# Covering a hydrophobic helical surface on a LysR regulator

Leucines, isoleucines and alanines on a helical face offer a binder plenty of surface to bury but few directional bonds to fix its position. An extended loop poses the complementary problem, since its backbone polar groups need partners once water is displaced. Both features occurred at this site on a LysR family transcriptional regulator from Pseudomonas aeruginosa, and the binder was an 81-residue miniprotein. All structures and binding outcomes here were computed, and none was checked by experiment.

Target sequence: MSIPRLPPLNAVRAFEAAARLGSYVAAAKALHVTQPAVGRHVRLLEDWLGARLFERTSRGVLLTPAGRQYYAALSTALQQIAEAGGQLSGA

Starting binder: SAQAERLEKIAAIVVENRAKTATPEQLRPQGTTAMIALLALYAPPEGAGEGEEGERRSQEQAQRLYERMPRMLERVVARMN

A model of the two together, with the target as the first chain:
Amino acid sequence: MSIPRLPPLNAVRAFEAAARLGSYVAAAKALHVTQPAVGRHVRLLEDWLGARLFERTSRGVLLTPAGRQYYAALSTALQQIAEAGGQLSGA
Amino acid sequence: SAQAERLEKIAAIVVENRAKTATPEQLRPQGTTAMIALLALYAPPEGAGEGEEGERRSQEQAQRLYERMPRMLERVVARMN
Repeated sequence: MSIPRLPPLNAVRAFEAAARLGSYVAAAKALHVTQPAVGRHVRLLEDWLGARLFERTSRGVLLTPAGRQYYAALSTALQQIAEAGGQLSGA
Repeated sequence: SAQAERLEKIAAIVVENRAKTATPEQLRPQGTTAMIALLALYAPPEGAGEGEEGERRSQEQAQRLYERMPRMLERVVARMN
């Protein structure tokens, strides 16, 4: 069985920040990159997953159903990682 | 390295905790997403100013660590049955 390929991690970071903060501008500031770089990384993740993650509308940064699902999975994982880190340090 | 061992231990704790409430079919994708989130959080890009080469090296380093994690995930899944 072949080893699965890791998605581009910069793309995952850009998507997570944009979804959490509701803004490509805010995500760019948080990640210390340019706003066009955030846009390119989000498109890269969409291509990797084969699904649109944000709506292409004038109403700003709106998650598609796939985007909501992926963000929810990432957000839950990050919370569990933080809790696990606490368990390891407390052991 | 010590950082790699720490990340593997964190991943194992997350997967074991999820196994308490997930079926094997749920755990595999949930564990995979957790590994991706962990690496995204702790494997920052190298080589700002080095462009594509720095990003490639950082991604490759994270990929090597990721390749060690599916075996742990499948061991946990196997214990559920």

In the starting model, binder helix 1 lay along the target's C-terminal helix, from Q80 to L88. Helix 2 reached both that helix and the region around target V12, while helix 3 followed the target's N-terminal loop. Each mutant carried substitutions in the binder and was compared with the working design, the best sequence up to that point.

## 1. I10→T

I10→T gave a predicted loss. The isoleucine, on helix 1, had packed against target L88, and the mutant could not be placed reliably on the target. A smaller, more polar threonine probably made a poorer partner for leucine.

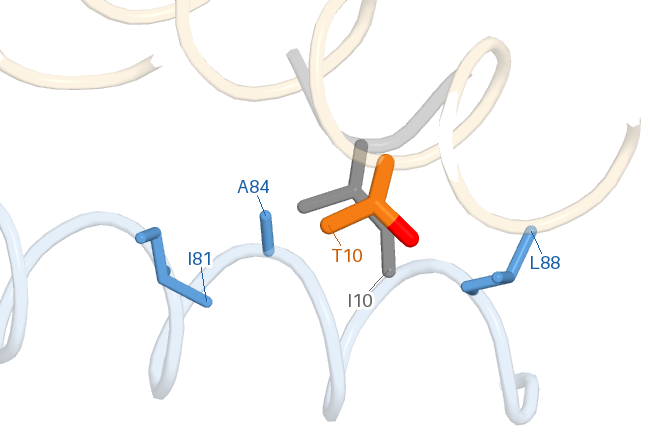
I10→T near target A84 and L88, with the old side chain gray, the new one orange and target residues blue. In every panel, a dashed line is a polar contact in that particular model; the text counts only contacts that most of the models share.

## 2. A37→I + A62→Y

A37→I + A62→Y was predicted to bind much more weakly. Binder A37, on helix 2, had rested against target L78, while A62, on helix 3, only grazed target L6 and L9. No dependable complex emerged. Both substitutions added bulk, and either could have crowded the interface.

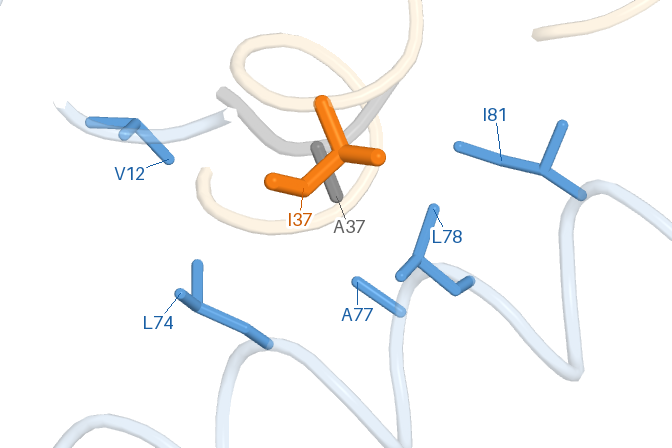
A37→I among target V12, L74, L78 and I81.

## 3. I10→D + P45→Y

A large predicted loss followed I10→D + P45→Y, and the binding geometry became uncertain. Aspartate put a charge where isoleucine had met target L88, plausibly a harsher version of the threonine problem. However, replacing P45, which had brushed target R13, also removed a constraint on the binder's loop, so the effects could not be separated.

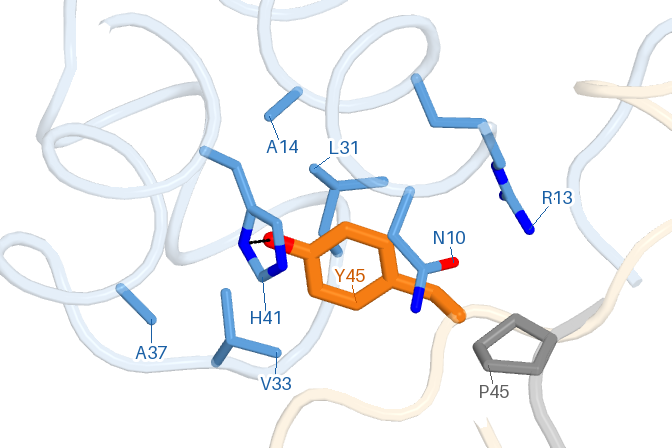
P45→Y near target R13, V33 and H41.

## 4. I13→M

I13→M weakened predicted binding sharply. I13, on helix 1, had packed against target A84 and L88; methionine left no trustworthy arrangement to inspect. Because both residues are hydrophobic, the result suggested that isoleucine's compact, branched shape mattered.

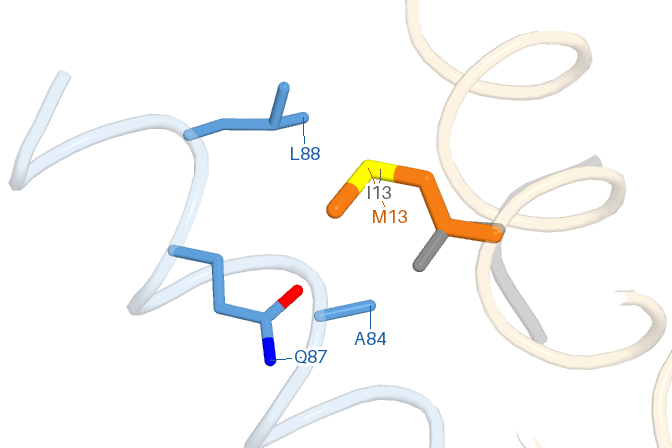
I13→M beside target A84, Q87 and L88.

## 5. A40→V + E55→N

A40→V + E55→N brought a predicted loss and an unresolved binding mode. Binder A40, on helix 2, had packed on target V12 and made a backbone hydrogen bond to target R13, whereas E55 had scarcely reached target N10. Valine may have disturbed that close approach, although the lost charge on helix 3 could also have contributed.

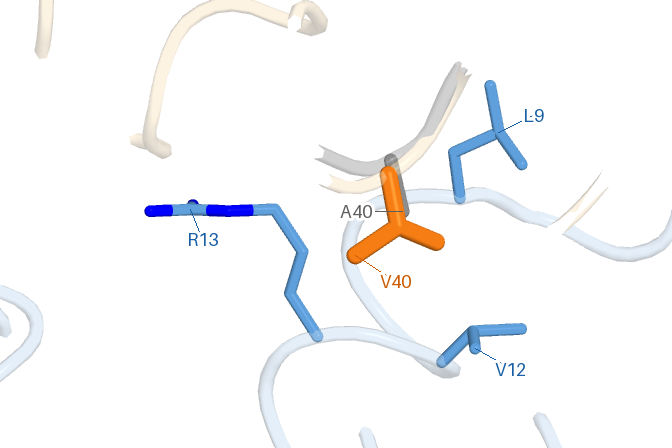
A40→V next to target L9, V12 and R13.

## 6. Y66→S

Y66→S was predicted to bind more weakly. The tyrosine, on helix 3, had covered target P4 and L6, and without it the model found no convincing fit. Serine was presumably too small to shield this nonpolar part of the target's loop.

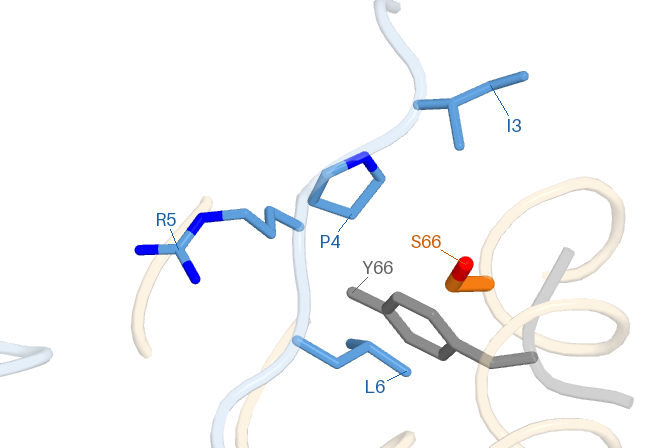
Y66→S along target I3, P4, R5 and L6.

## 7. A34→G + A37→H

For A34→G + A37→H, the predicted loss was large, with no reliable placement. Binder A34 had lightly touched target A77 and I81, and glycine there may have loosened helix 2. Histidine, meanwhile, put a polar ring where a methyl group had met target L78. Either could have been responsible.

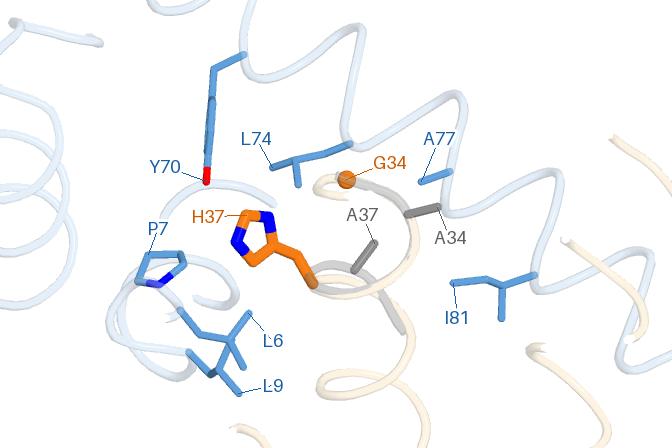
A37→H and A34→G near target L74, A77 and I81.

## 8. A37→V

A37→V alone produced a large predicted loss. The alanine's contact with target L78 had no dependable counterpart in the mutant. Even modest enlargement was therefore costly, suggesting a tight space, though valine's lower helix propensity might also have counted.

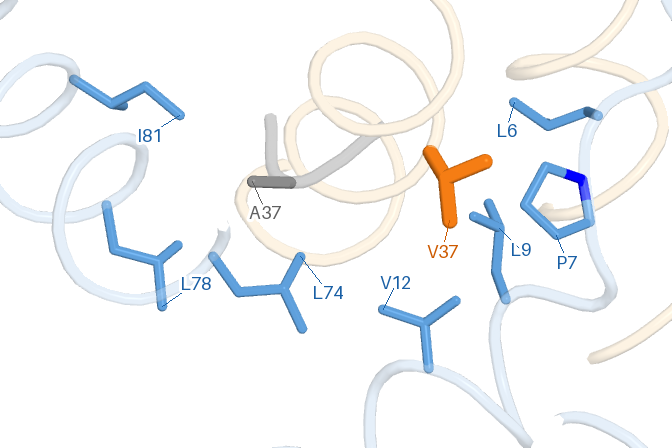
A37→V laid onto the earlier design's pose, among target V12, L74, L78 and I81.

## 9. Y42→F

Y42→F was predicted to bind more tightly and became the working design. The tyrosine, on helix 2, had just skimmed target I81, and phenylalanine kept no persistent target contact. Elsewhere, binder Y66 gained packing against target R5. Removing the hydroxyl may have improved the binder's own packing, but the local contacts did not explain the gain.

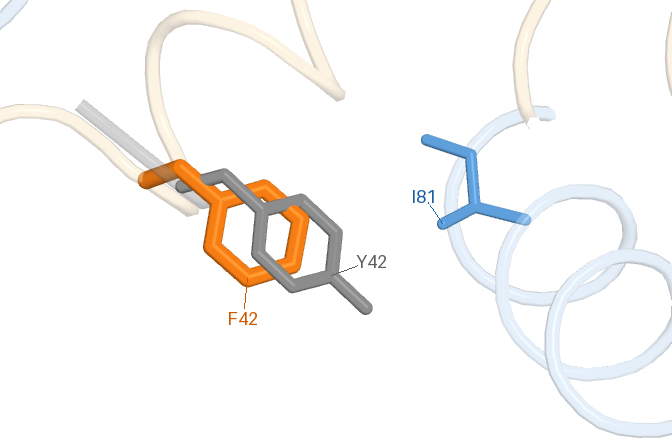
Y42→F near target I81.

## 10. E74→Q

E74→Q caused a large predicted loss relative to the new working design, and the complex was no longer well defined. Binder E74, on helix 3, had made no lasting target contact, so the interface offered no explanation. Its charge may have supported the binder's fold.

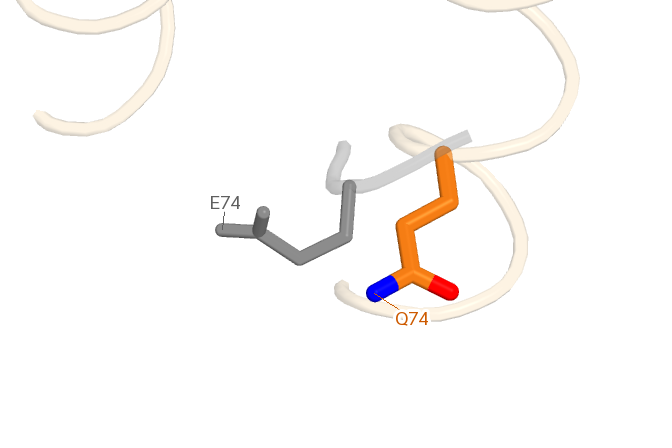
E74→Q, with no target residue close enough to be drawn.

## 11. L38→I + E46→D

L38→I + E46→D was predicted to bind far more weakly, with no credible docked structure. Binder L38, on helix 2, had packed against target I81. In the working design, loop residue E46 lay against target V33 and H41 and hydrogen-bonded to the histidine. Both substitutions preserved chemical character, so altered branching at 38 or shorter reach at 46 was a plausible cause.

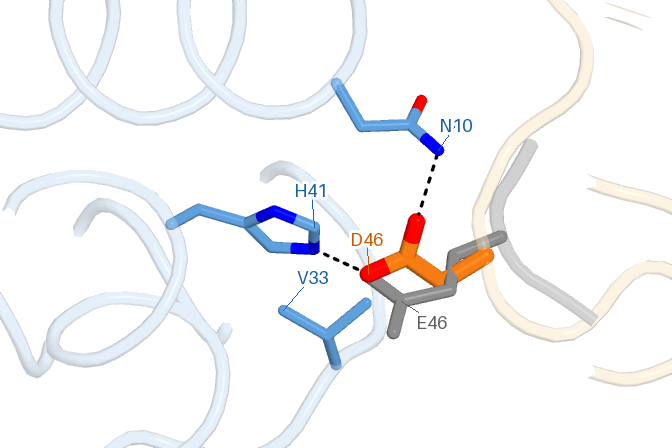
E46→D near target N10, V33 and H41.

## 12. I13→E + T33→R

Predicted binding fell steeply with I13→E + T33→R. Binder I13 had packed on target A84, Q87 and L88, and T33, on helix 2, on target A73 and L74. The mutant's position was uncertain. Each substitution brought a long, charged side chain to a largely nonpolar patch, where shedding water would probably have been costly.

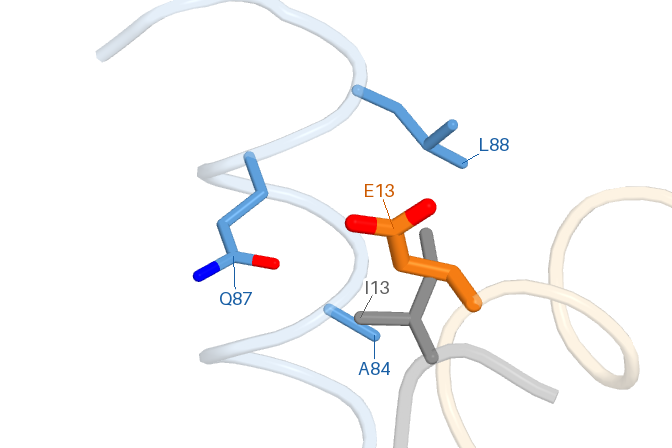
I13→E beside target A84, Q87 and L88.

## 13. E46→K + Y66→W

E46→K + Y66→W resulted in a large predicted loss and no settled binding mode. Lysine could not accept a hydrogen bond from target H41 as glutamate could. Tryptophan enlarged the ring that had fitted against target P4, R5 and L6. Neither effect was isolated.

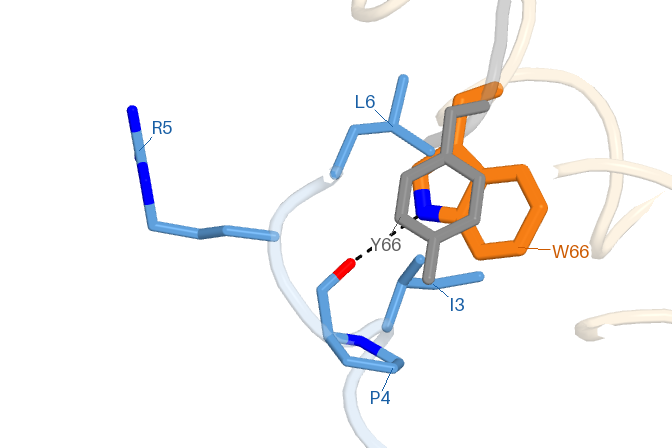
Y66→W along target I3, P4, R5 and L6.

## 14. V14→I

V14→I was predicted to bind much more weakly. On helix 1, isoleucine retained valine's contacts with target Q80 and I81 and also reached target A84. Farther away, binder E46 lost its packing on target H41, and binder Y66 lost its packing on target R5. The extra carbon may have shifted the whole binder, showing how an added local contact can accompany a poorer overall prediction.

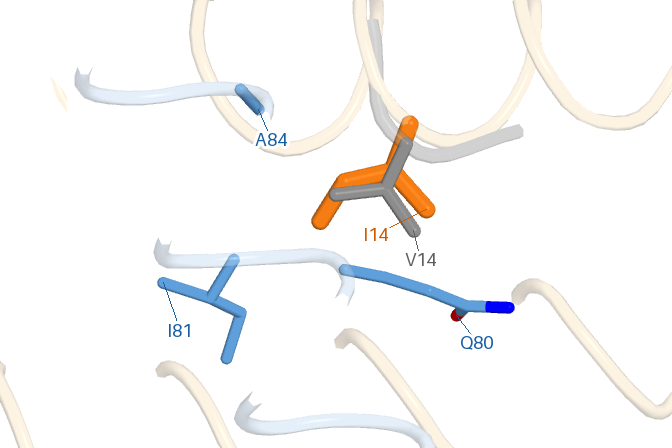
V14→I against target Q80, I81 and A84.

## 15. L39→M + E55→L

A large predicted loss came with L39→M + E55→L, which could not be docked with confidence. Binder L39, on helix 2, had packed against target L6 and L9, and flexible methionine may have fitted less snugly. Leucine at 55 also removed a charge at the interface's edge, near target N10, leaving the cause ambiguous.

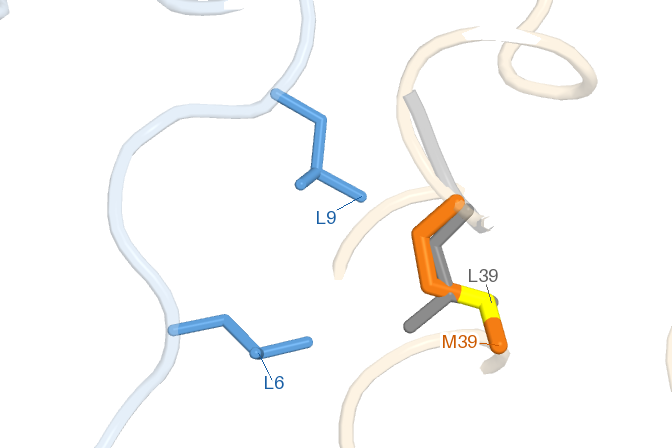
L39→M beside target L6 and L9.

## 16. A37→M

A37→M greatly weakened predicted binding and left no reliable complex. Unlike valine, methionine suits helices and can bend around neighbors, yet it too fared poorly in place of the alanine against target L78. Limited room was the simplest inference consistent with valine, methionine, isoleucine and histidine at this position.

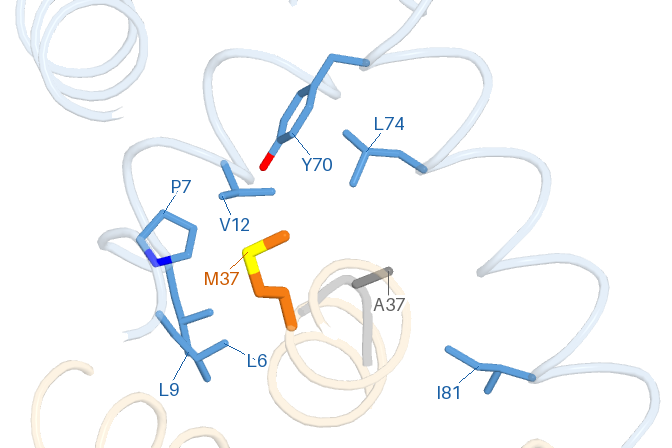
A37→M among target L6, V12, L74 and I81.

## 17. Q63→H + Y66→F

Q63→H + Y66→F was predicted to bind far more weakly, and its orientation remained in doubt. Binder Q63, on helix 3, had hydrogen-bonded to the backbone of target P4 and L6, a geometry that histidine might not reproduce. Phenylalanine retained the ring that had packed on target P4, R5 and L6, but any role for the missing hydroxyl could not be distinguished.

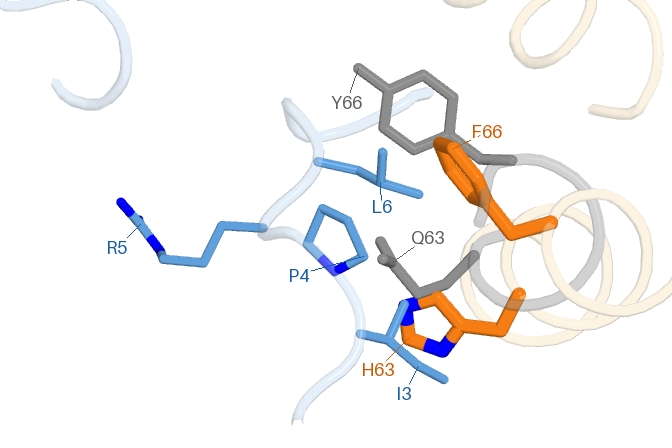
Q63→H and Y66→F along target I3, P4, R5 and L6.

## 18. T32→E + P70→I

T32→E + P70→I gave a large predicted gain, and both substitutions joined Y42→F in the working design. Neither residue at binder position 32, on helix 2, held a persistent target contact. Isoleucine at 70 packed on target P4, as proline had, while binder Y66 lost its contact with target R5. These contacts did not account for the gain. Replacing proline may have regularized helix 3, but glutamate could equally have helped.

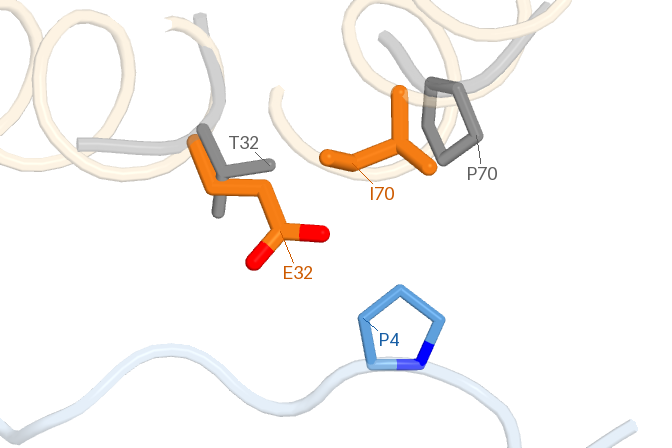
P70→I and T32→E, with target P4 drawn.

## 19. A40→S + A62→E

A40→S + A62→E led to a large predicted loss, with no secure placement. Serine added a hydroxyl where binder A40 had met target V12 and bonded through its backbone to target R13. Glutamate added charge and bulk near target L6 and L9. Either could have upset a close, nonpolar fit.

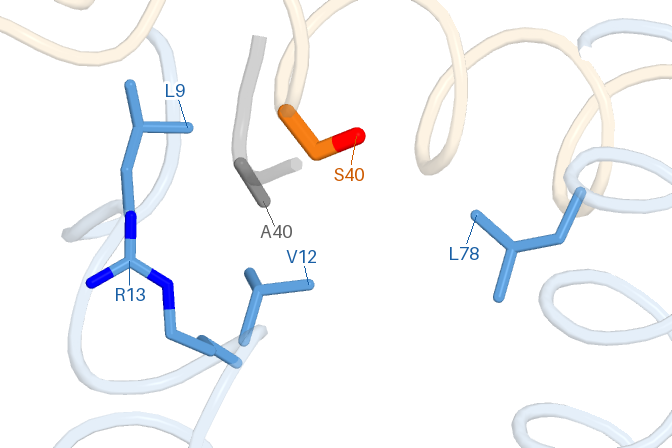
A40→S laid onto the earlier design's pose, near target L9, V12, R13 and L78.

## The resulting design

The best design was mutant 18, carrying T32→E + Y42→F + P70→I. Its interface was modelled with confidence, and it was predicted to bind much more tightly than the starting binder.

Final binder: SAQAERLEKIAAIVVENRAKTATPEQLRPQGETAMIALLALFAPPEGAGEGEEGERRSQEQAQRLYERMIRMLERVVARMN

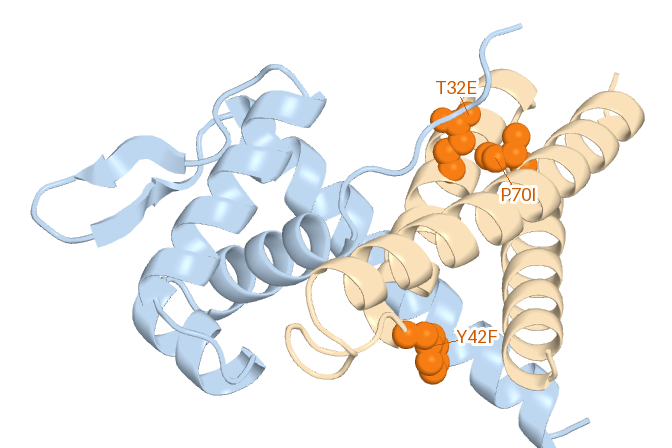
The final complex, with the target pale blue, the binder pale orange and side chains that differ from the start shown as orange spheres.

## What the predictions favored

Along the target's C-terminal helix, the predictions favored closely sized hydrophobic side chains: binder I13 against target A84 and L88, V14 against target Q80 and I81, and A37 against target L78. Isoleucine also outperformed threonine at binder position 10. Binder T33, I36, L38, L39 and A40 completed the central packing, although none was varied alone.

Polar contacts bordered this core. Binder Q59 and Q63 bonded to the backbone of the target's N-terminal loop, while Y66 supplied a broad ring against target P4 and L6. The binder's backbone at 40, 43 and 44 engaged target R13, binder E46 met target H41, and binder N17 bonded to target Q87.

The predictions favored preserving these contacts, keeping E74, and adopting F42 and the E32/I70 pair, whose benefits were not explained by direct contacts. They argued against enlarging binder positions 14 or 37, exchanging I13 for methionine, or shrinking Y66 to serine. Less certainly, because the evidence came from paired substitutions, they also argued against placing charges on the target's nonpolar patches.